# Editing a nanobody against an Arthrobacter phage tail protein

The surface this nanobody covered, on a phage tail protein from Arthrobacter, was a patch of neighbouring strands and the loops beside them. The strands displayed valines, a methionine and a tryptophan among charged and polar residues, while the loops were largely polar. Every structure and binding outcome here came from a computer prediction, with nothing measured at the bench.

The target sequence, possibly one domain of the protein: MTASNDGCTGEGHYTLATSAVGPVPALPASTLGAGYTPKIGLVGTKVNAKVPTVSLMVWANEPKPSTDETFKDLALGDELTFRGYTLKITSICPGNTQFDLLTQAEPTD

The starting nanobody: DVQLQASGGGSVQAGGSLRLSCVASQNLSDFPILGWYRQVPGSQRERVALIYGGSTDYAGSVEGRFTISRDNAKNSIYLQMNNLKPEDSAVYYCRAYRNDFYWGQGTQVTVSS

A model of the two together, with the target as the first chain:
Amino acid sequence: MTASNDGCTGEGHYTLATSAVGPVPALPASTLGAGYTPKIGLVGTKVNAKVPTVSLMVWANEPKPSTDETFKDLALGDELTFRGYTLKITSICPGNTQFDLLTQAEPTD
Amino acid sequence: DVQLQASGGGSVQAGGSLRLSCVASQNLSDFPILGWYRQVPGSQRERVALIYGGSTDYAGSVEGRFTISRDNAKNSIYLQMNNLKPEDSAVYYCRAYRNDFYWGQGTQVTVSS
């Protein structure tokens, strides 16, 4: 009777599915020179939990040094930032997630 | 929970080869991301190789020398390490990703000059 925790909204410009090599459409390349794009992989979704969540792994080999980061149990509306890309989780479904790209700025130094 | 058991480490001279194996307690065919990491004392674990979405990815320091592979029939992933260098000495860990993050127990690789 009470509202479900249905995180599978279907909203978001980017879709990332389990076992995909990346989101569709692809993330835009960096605009500040080298053209490298961080990679992102769907670790899994928990759609039956009280709060639906998605876990992601993001990584990049360029520019050096190589880095990676894992983001466990992001909820709808949560944001992550990696190498200047800020993503907002907009949908959490069985076997996929959707998100928007909020910013794509490389850190200044 | 998934249990991972790594093996195949040992001591070799520089230029040598080793093949690491990691056997899972459960079927690996459903795992979206599988990988090998390594750690030297006093440092954080670093990514060495991944399998994801039918693709592979390697750290630059091992590209061309290391090959990750998977055998779903044996519930195993492997790391073939060729042309080993002293800086490859580390404890190597396998990792599996499905809904959560799982680590295996490590196996020591020691490369002497």

Residues are numbered sequentially along each chain, without an antibody numbering scheme. Each round edited the best design so far and was compared with it.

## Round 1: G53→W

G53→W, in CDR2, was predicted to boost binding. The glycine had only brushed target S19, A20 and V21. Tryptophan lay against target T18 and S19 and hydrogen-bonded to the backbone of target L42. Filling that space may have helped, though the whole pose also shifted, changing contacts elsewhere. This became the best design so far.

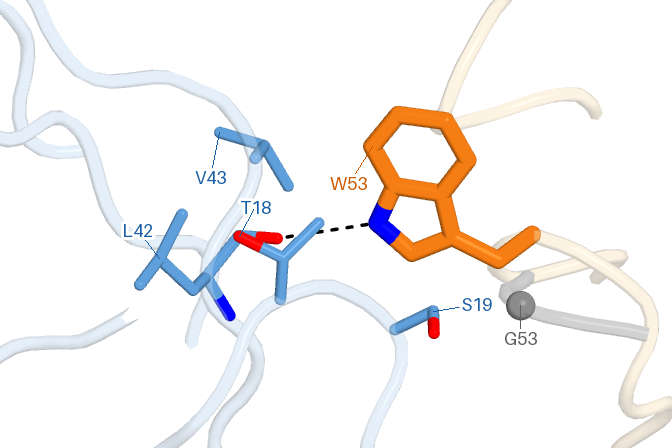
G53→W near target T18, S19, L42 and V43, with the old binder laid onto the new pose, the old side chain gray, the new one orange and target residues blue. Throughout, dashed lines are the polar contacts of just the one model drawn; the discussion ignores those that don't recur across predictions.

## Round 2: S55→D and N99→F

Together, S55→D in CDR2 and N99→F in CDR3 ranked lower. Aspartate pressed against target V21, which serine had only skimmed, while position 99 kept its backbone hydrogen bond to target K72. A charge beside a greasy valine could be costly, as could a phenylalanine with no packing partner. Neither edit was kept.

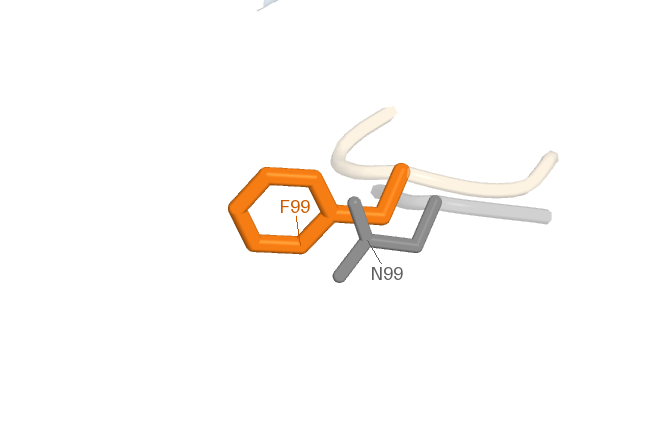
N99→F, with no target residue near enough to draw.

## Round 3: A59→G and R95→L

The design with A59→G in CDR2 and R95→L in CDR3 ranked far lower. Position 59 stayed marginal to target N61 and S66. Binder R95, however, had formed a salt bridge with target D68, and leucine found no lasting contact. Binder R47 lost its own bridge to that aspartate. Stripping D68 of its positive partners was the likeliest cause, although the glycine may have contributed.

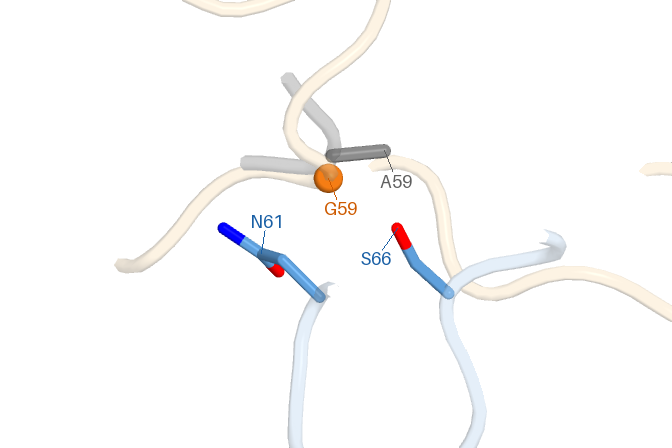
A59→G beside target N61 and S66.

## Round 4: Y58→F

Y58→F, in CDR2, was predicted to diminish binding. The backbone hydrogen bond to target N61 survived, as it needed no side-chain hydroxyl. Elsewhere, binder R47 lost a hydrogen bond to target T67 and binder Y52 left target V43. Any effect of the hydroxyl therefore seemed indirect, and tyrosine stayed.

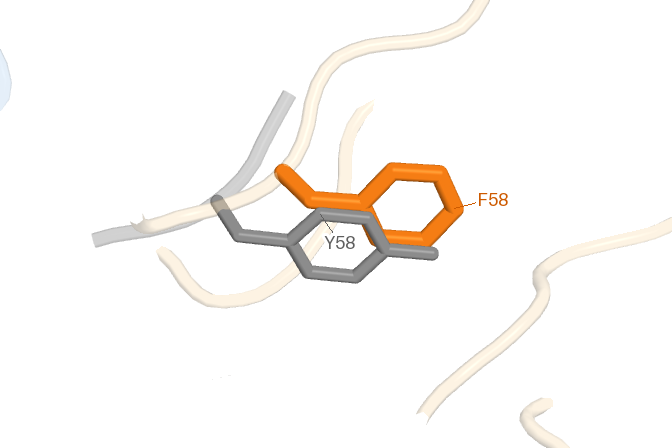
Y58→F, with no target residue within drawing range.

## Round 5: I33→L and D57→S

Pairing I33→L in CDR1 with D57→S in CDR2 ranked lower. Leucine touched target V43 and M57 just as isoleucine had. Binder D57 had made a salt bridge with target K39 and hydrogen bonds to target W59 and N61, but serine kept only the bond to W59. That loss plausibly mattered more than the swap between similar hydrophobic residues.

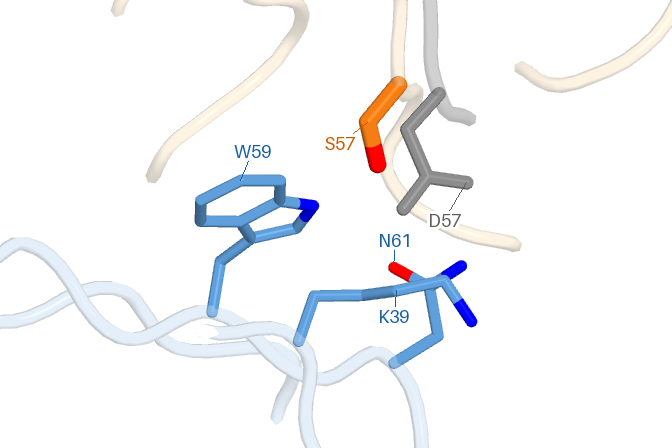
D57→S with target K39, W59 and N61.

## Round 6: N99→Q

N99→Q, in CDR3, left predicted binding about the same. Both amides reached target K72 through a backbone hydrogen bond, so the longer side chain apparently had nothing to add. Asparagine was retained.

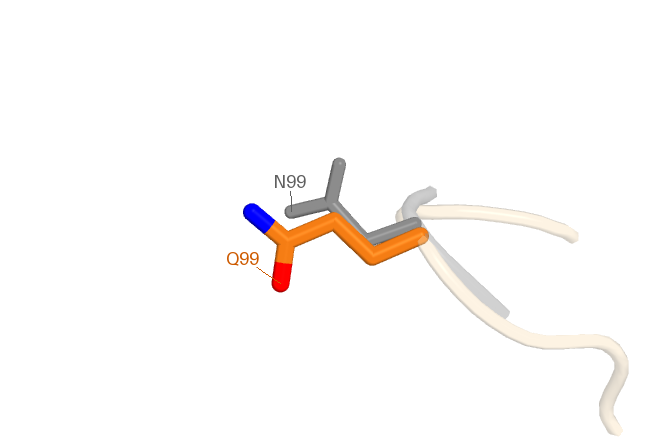
N99→Q, with no target residue close enough to show.

## Round 7: D57→R

D57→R, in CDR2, was predicted to diminish binding sharply. The complex could no longer be placed with confidence, leaving no new contacts to interpret. Aspartate had paired with target K39, so a long positive side chain probably replaced attraction with repulsion. The edit was dropped.

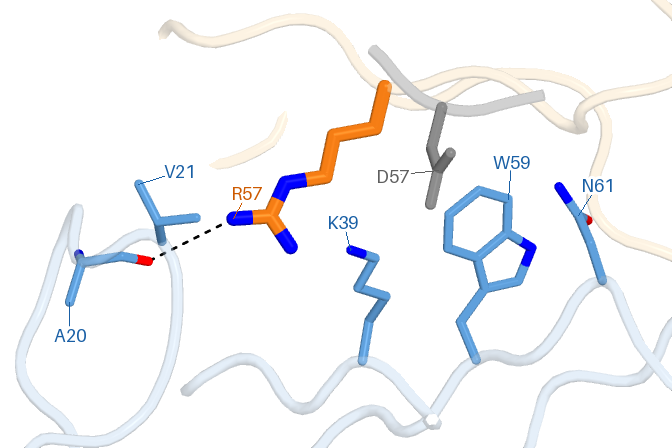
D57→R with target A20, V21, K39, W59 and N61.

## Round 8: Y97→F and F101→K

Two CDR3 edits, Y97→F and F101→K, ranked lower together. Binder Y97 had rested on target V43 and T70, whereas phenylalanine met target M57 instead. At position 101, lysine scarcely reached T70, which the old ring had covered. Both edits thinned the packing around that threonine, perhaps explaining the decline.

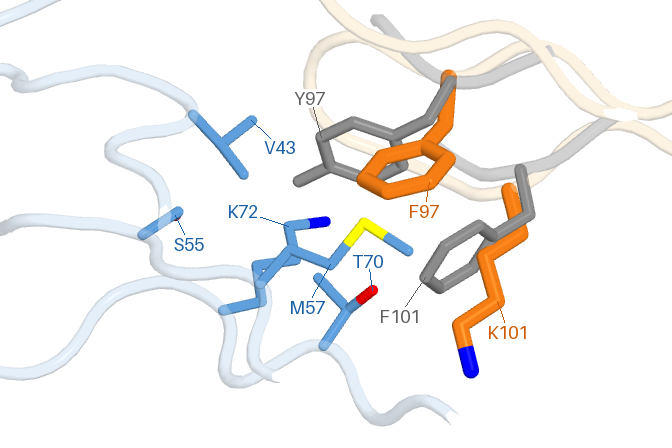
Y97→F and F101→K with target V43, S55, M57, T70 and K72.

## Round 9: W53→L and Y97→L

With W53→L in CDR2 and Y97→L in CDR3, the design ranked about level. L53 gave up the hydrogen bond to target L42 but spread across target T18 through V21. L97 kept target V43 and traded T70 for M57. Gains may have offset losses, suggesting that neither position strictly required a ring. The best design so far stood.

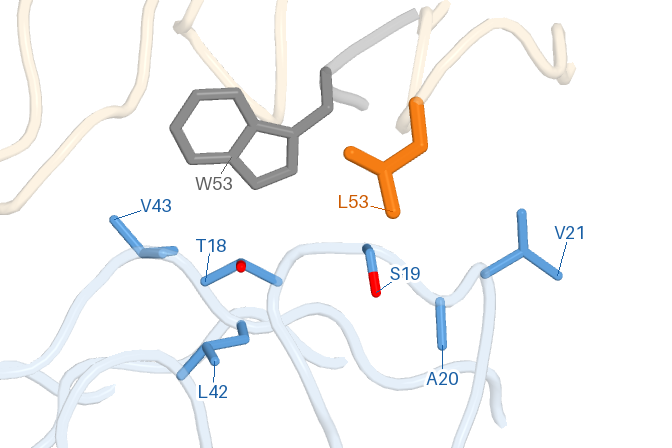
W53→L with target T18 through V21, L42 and V43.

## Round 10: Y52→F and N99→G

Y52→F in CDR2, combined with N99→G in CDR3, was predicted to boost binding. Tyrosine had hydrogen-bonded to the backbone of target A20 and L42. Phenylalanine lost those bonds but nestled among target V21, G41, L42, V43, M57 and W59, while glycine preserved the backbone bond to target K72. A plain ring may suit this hydrophobic patch better, though neither edit was tested alone. Both were carried forward.

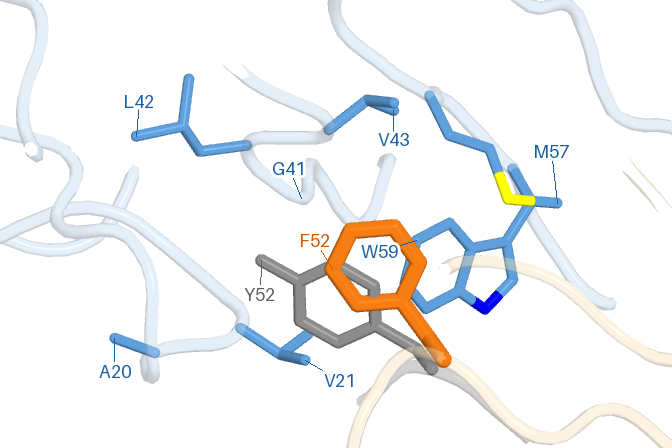
Y52→F among target A20, V21, G41, L42, V43, M57 and W59.

## Round 11: F52→W and Y58→N

The CDR2 pair F52→W and Y58→N ranked far lower. Tryptophan retained phenylalanine's neighbours and added a hydrogen bond to the backbone of target A20. Position 58 lost its backbone bond to target N61, and binder P32 parted from target V43. The larger ring may have pushed its surroundings apart, or the asparagine may have unsettled CDR2.

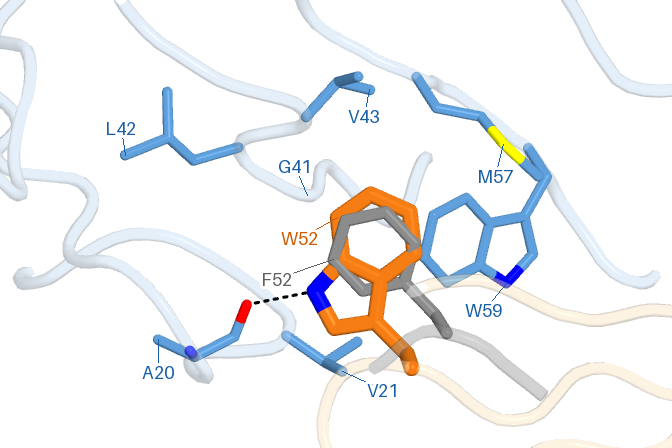
F52→W among target A20, V21, G41, L42, V43, M57 and W59.

## Round 12: I33→P and S55→R

I33→P in CDR1 and S55→R in CDR2 were jointly predicted to diminish binding. Proline kept isoleucine's contact with target M57, and arginine lay along target A20 and V21, where serine had hardly reached. The contacts did not explain the drop. Backbone strain from proline or a charge beside V21 were both possibilities.

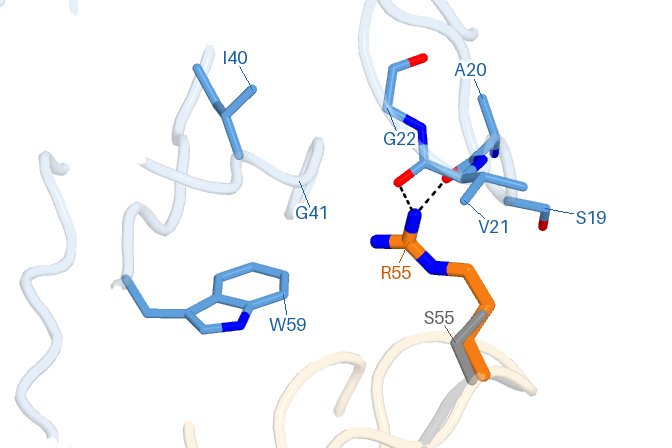
S55→R near target S19, A20, V21, G41 and W59.

## Round 13: D57→Y and Y58→K

Changing two CDR2 neighbours, D57→Y and Y58→K, gave a design that ranked lower. Tyrosine leaned on target V21, K39 and W59 but lacked aspartate's salt bridge to K39 and hydrogen bond to W59. Lysine kept the backbone bond to target N61. As with serine and arginine, removing the negative charge at 57 seemed costly.

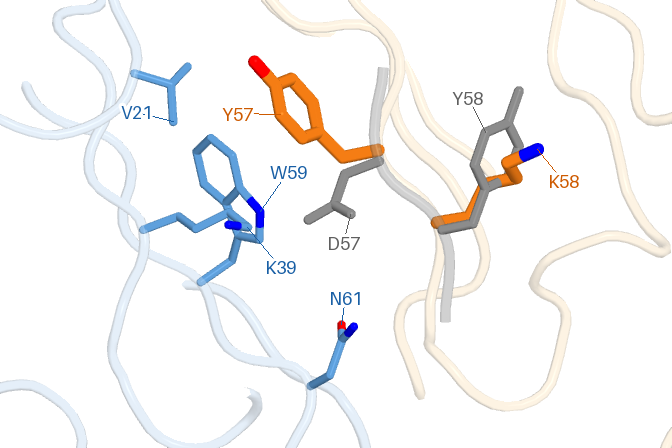
D57→Y and Y58→K with target V21, K39, W59 and N61.

## Round 14: F52→P and F101→L

F52→P in CDR2 with F101→L in CDR3 was predicted to diminish binding greatly. Proline reached only target V21 and W59, abandoning G41, L42, V43 and M57. Leucine failed to hold the old ring's contact with target T70. Both smaller side chains left target surface uncovered, which probably drove the fall.

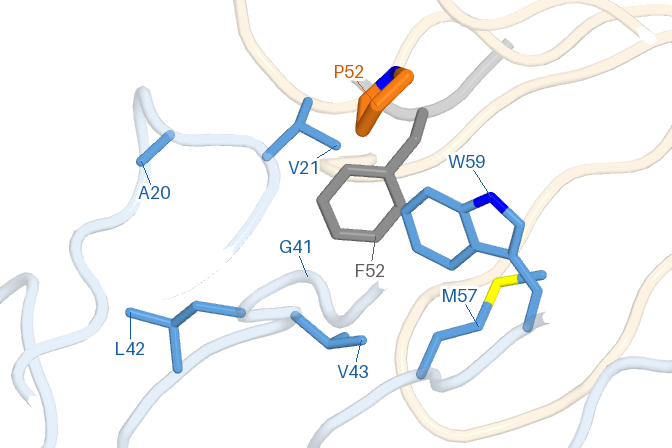
F52→P with target A20, V21, G41, L42, V43, M57 and W59.

## Round 15: P32→L and W53→G

P32→L in CDR1 together with W53→G in CDR2 ranked higher. Leucine kept proline's contact with target V43 and extended to S19. Glycine surrendered the hydrogen bond to target L42 and only grazed S19. In the framework, binder E46 gained a salt bridge with target K64 and a hydrogen bond to the backbone of S66.

Undoing round 1's edit could thus be part of an improvement, perhaps because L32 now covered the area around S19 from another loop. Both edits were kept.

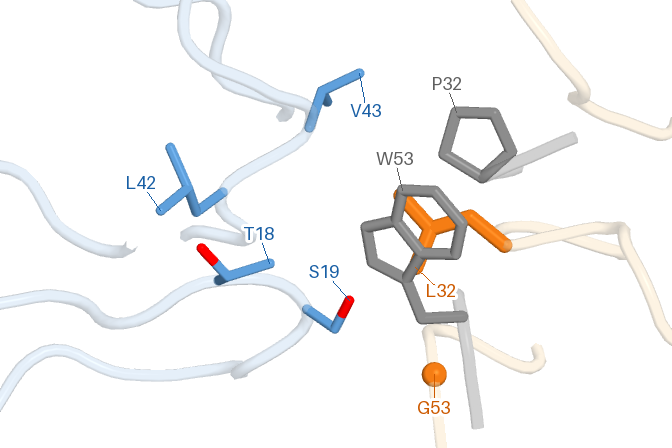
P32→L and W53→G beside target T18, S19, L42 and V43.

## Round 16: L50→V and F52→Y

L50→V and F52→Y, both in CDR2, ranked far lower. Binder L50 had spanned target M57 and W59, but the shorter valine reached only W59. Tyrosine hydrogen-bonded to the backbone of target L42 while losing phenylalanine's contacts with V21, V43, M57 and W59. The new bond apparently could not repay so much lost packing.

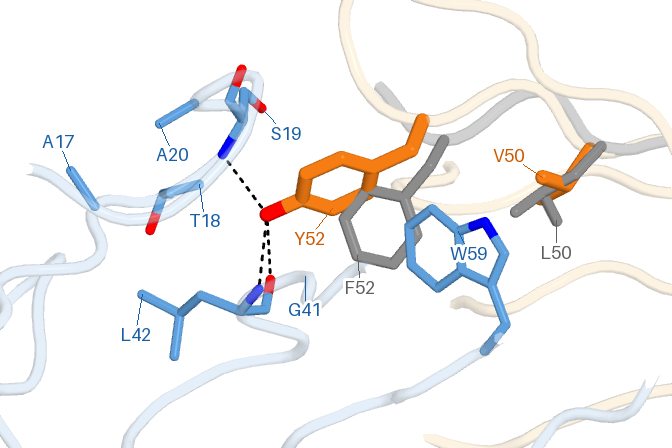
L50→V and F52→Y with target S19, A20, G41, L42 and W59.

## Round 17: G53→Q and Y97→M

Predicted binding diminished steeply with G53→Q in CDR2 and Y97→M in CDR3. Glutamine added a hydrogen bond to the backbone of target L42, but binder L32 lost target S19. Methionine gave up tyrosine's contact with target V43 and only brushed T70. Either competition between positions 53 and 32 or the uncovered valine could have been responsible.

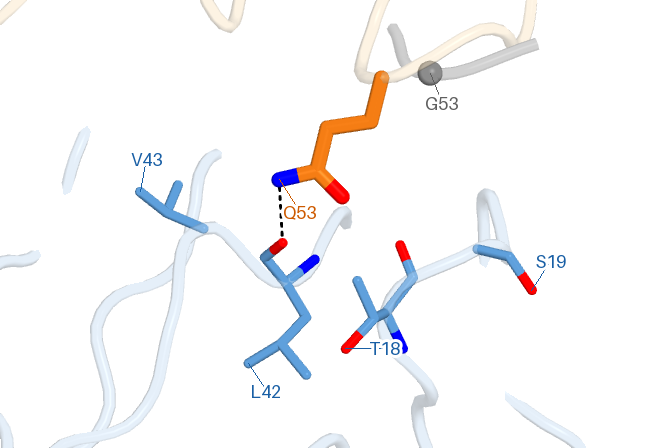
G53→Q near target T18, S19, L42 and V43.

## Round 18: L32→I

L32→I, in CDR1, ranked lower. Leucine had sat snugly against target S19 and V43, whereas isoleucine made only glancing contact with S19, L42 and V43. Binder E46 also lost its salt bridge to target K64. Isoleucine branches closer to the backbone, so shape probably mattered here as well as hydrophobicity. Leucine stayed.

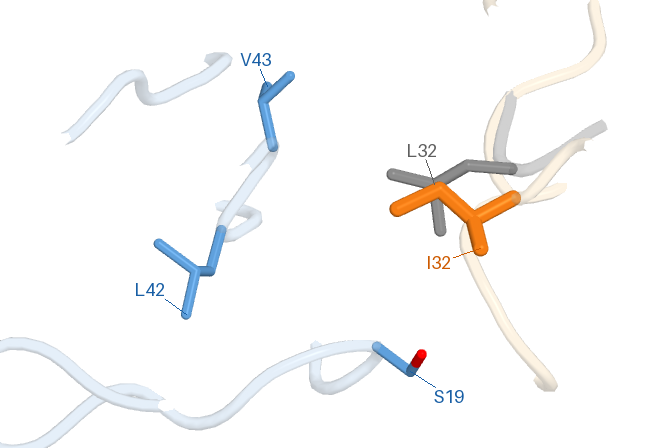
L32→I beside target S19, L42 and V43.

## What this target wants from a binder

The best design overall came from round 15. It carried P32→L, Y52→F and N99→G, with position 53 back at glycine. It ranked far higher than the start, and its interface was predicted with confidence.

The final sequence: DVQLQASGGGSVQAGGSLRLSCVASQNLSDFLILGWYRQVPGSQRERVALIFGGSTDYAGSVEGRFTISRDNAKNSIYLQMNNLKPEDSAVYYCRAYRGDFYWGQGTQVTVSS

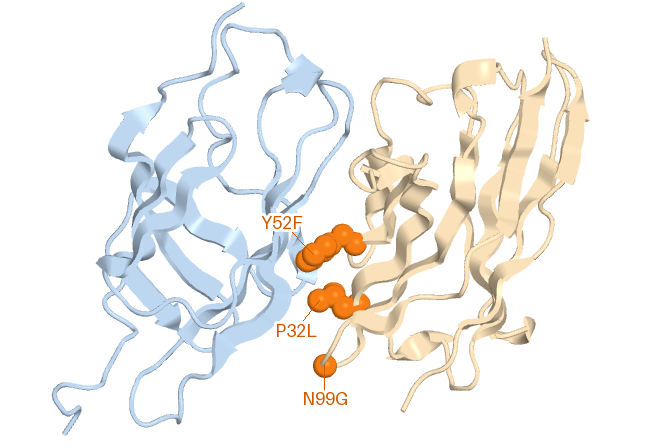
The final complex, with the target pale blue, the binder pale orange and side chains that differ from the start as orange spheres.

The predictions favored well-fitted hydrophobic side chains over the target's strands. Binder F52 covered the patch around target V21, V43, M57 and W59, supported by binder L50, I33 and Y97. Binder L32 bridged target S19 and V43, and binder F101 covered target T70. Bulk at binder position 53 helped early on but was dispensable alongside L32, while position 99 needed no side chain.

Around that centre, the predictions favored complementary charges: binder D57 with target K39, binder R95 with target D68, binder E46 with target K64, and binder D100 with target K72. The evidence was strongest for D57, since E46 and D100 were never edited. Binder Y37, R47 and the backbone of Y58 added hydrogen bonds to the target's N61 to D68 stretch.

The predictions argued against reversing the charge at binder position 57, putting isoleucine at 32 and replacing the tyrosine at 58. Less certainly, because these edits came in pairs, they disfavored removing R95, charging position 55, shrinking 50, replacing F101, and exchanging the close packing of F52 for an extra hydrogen bond.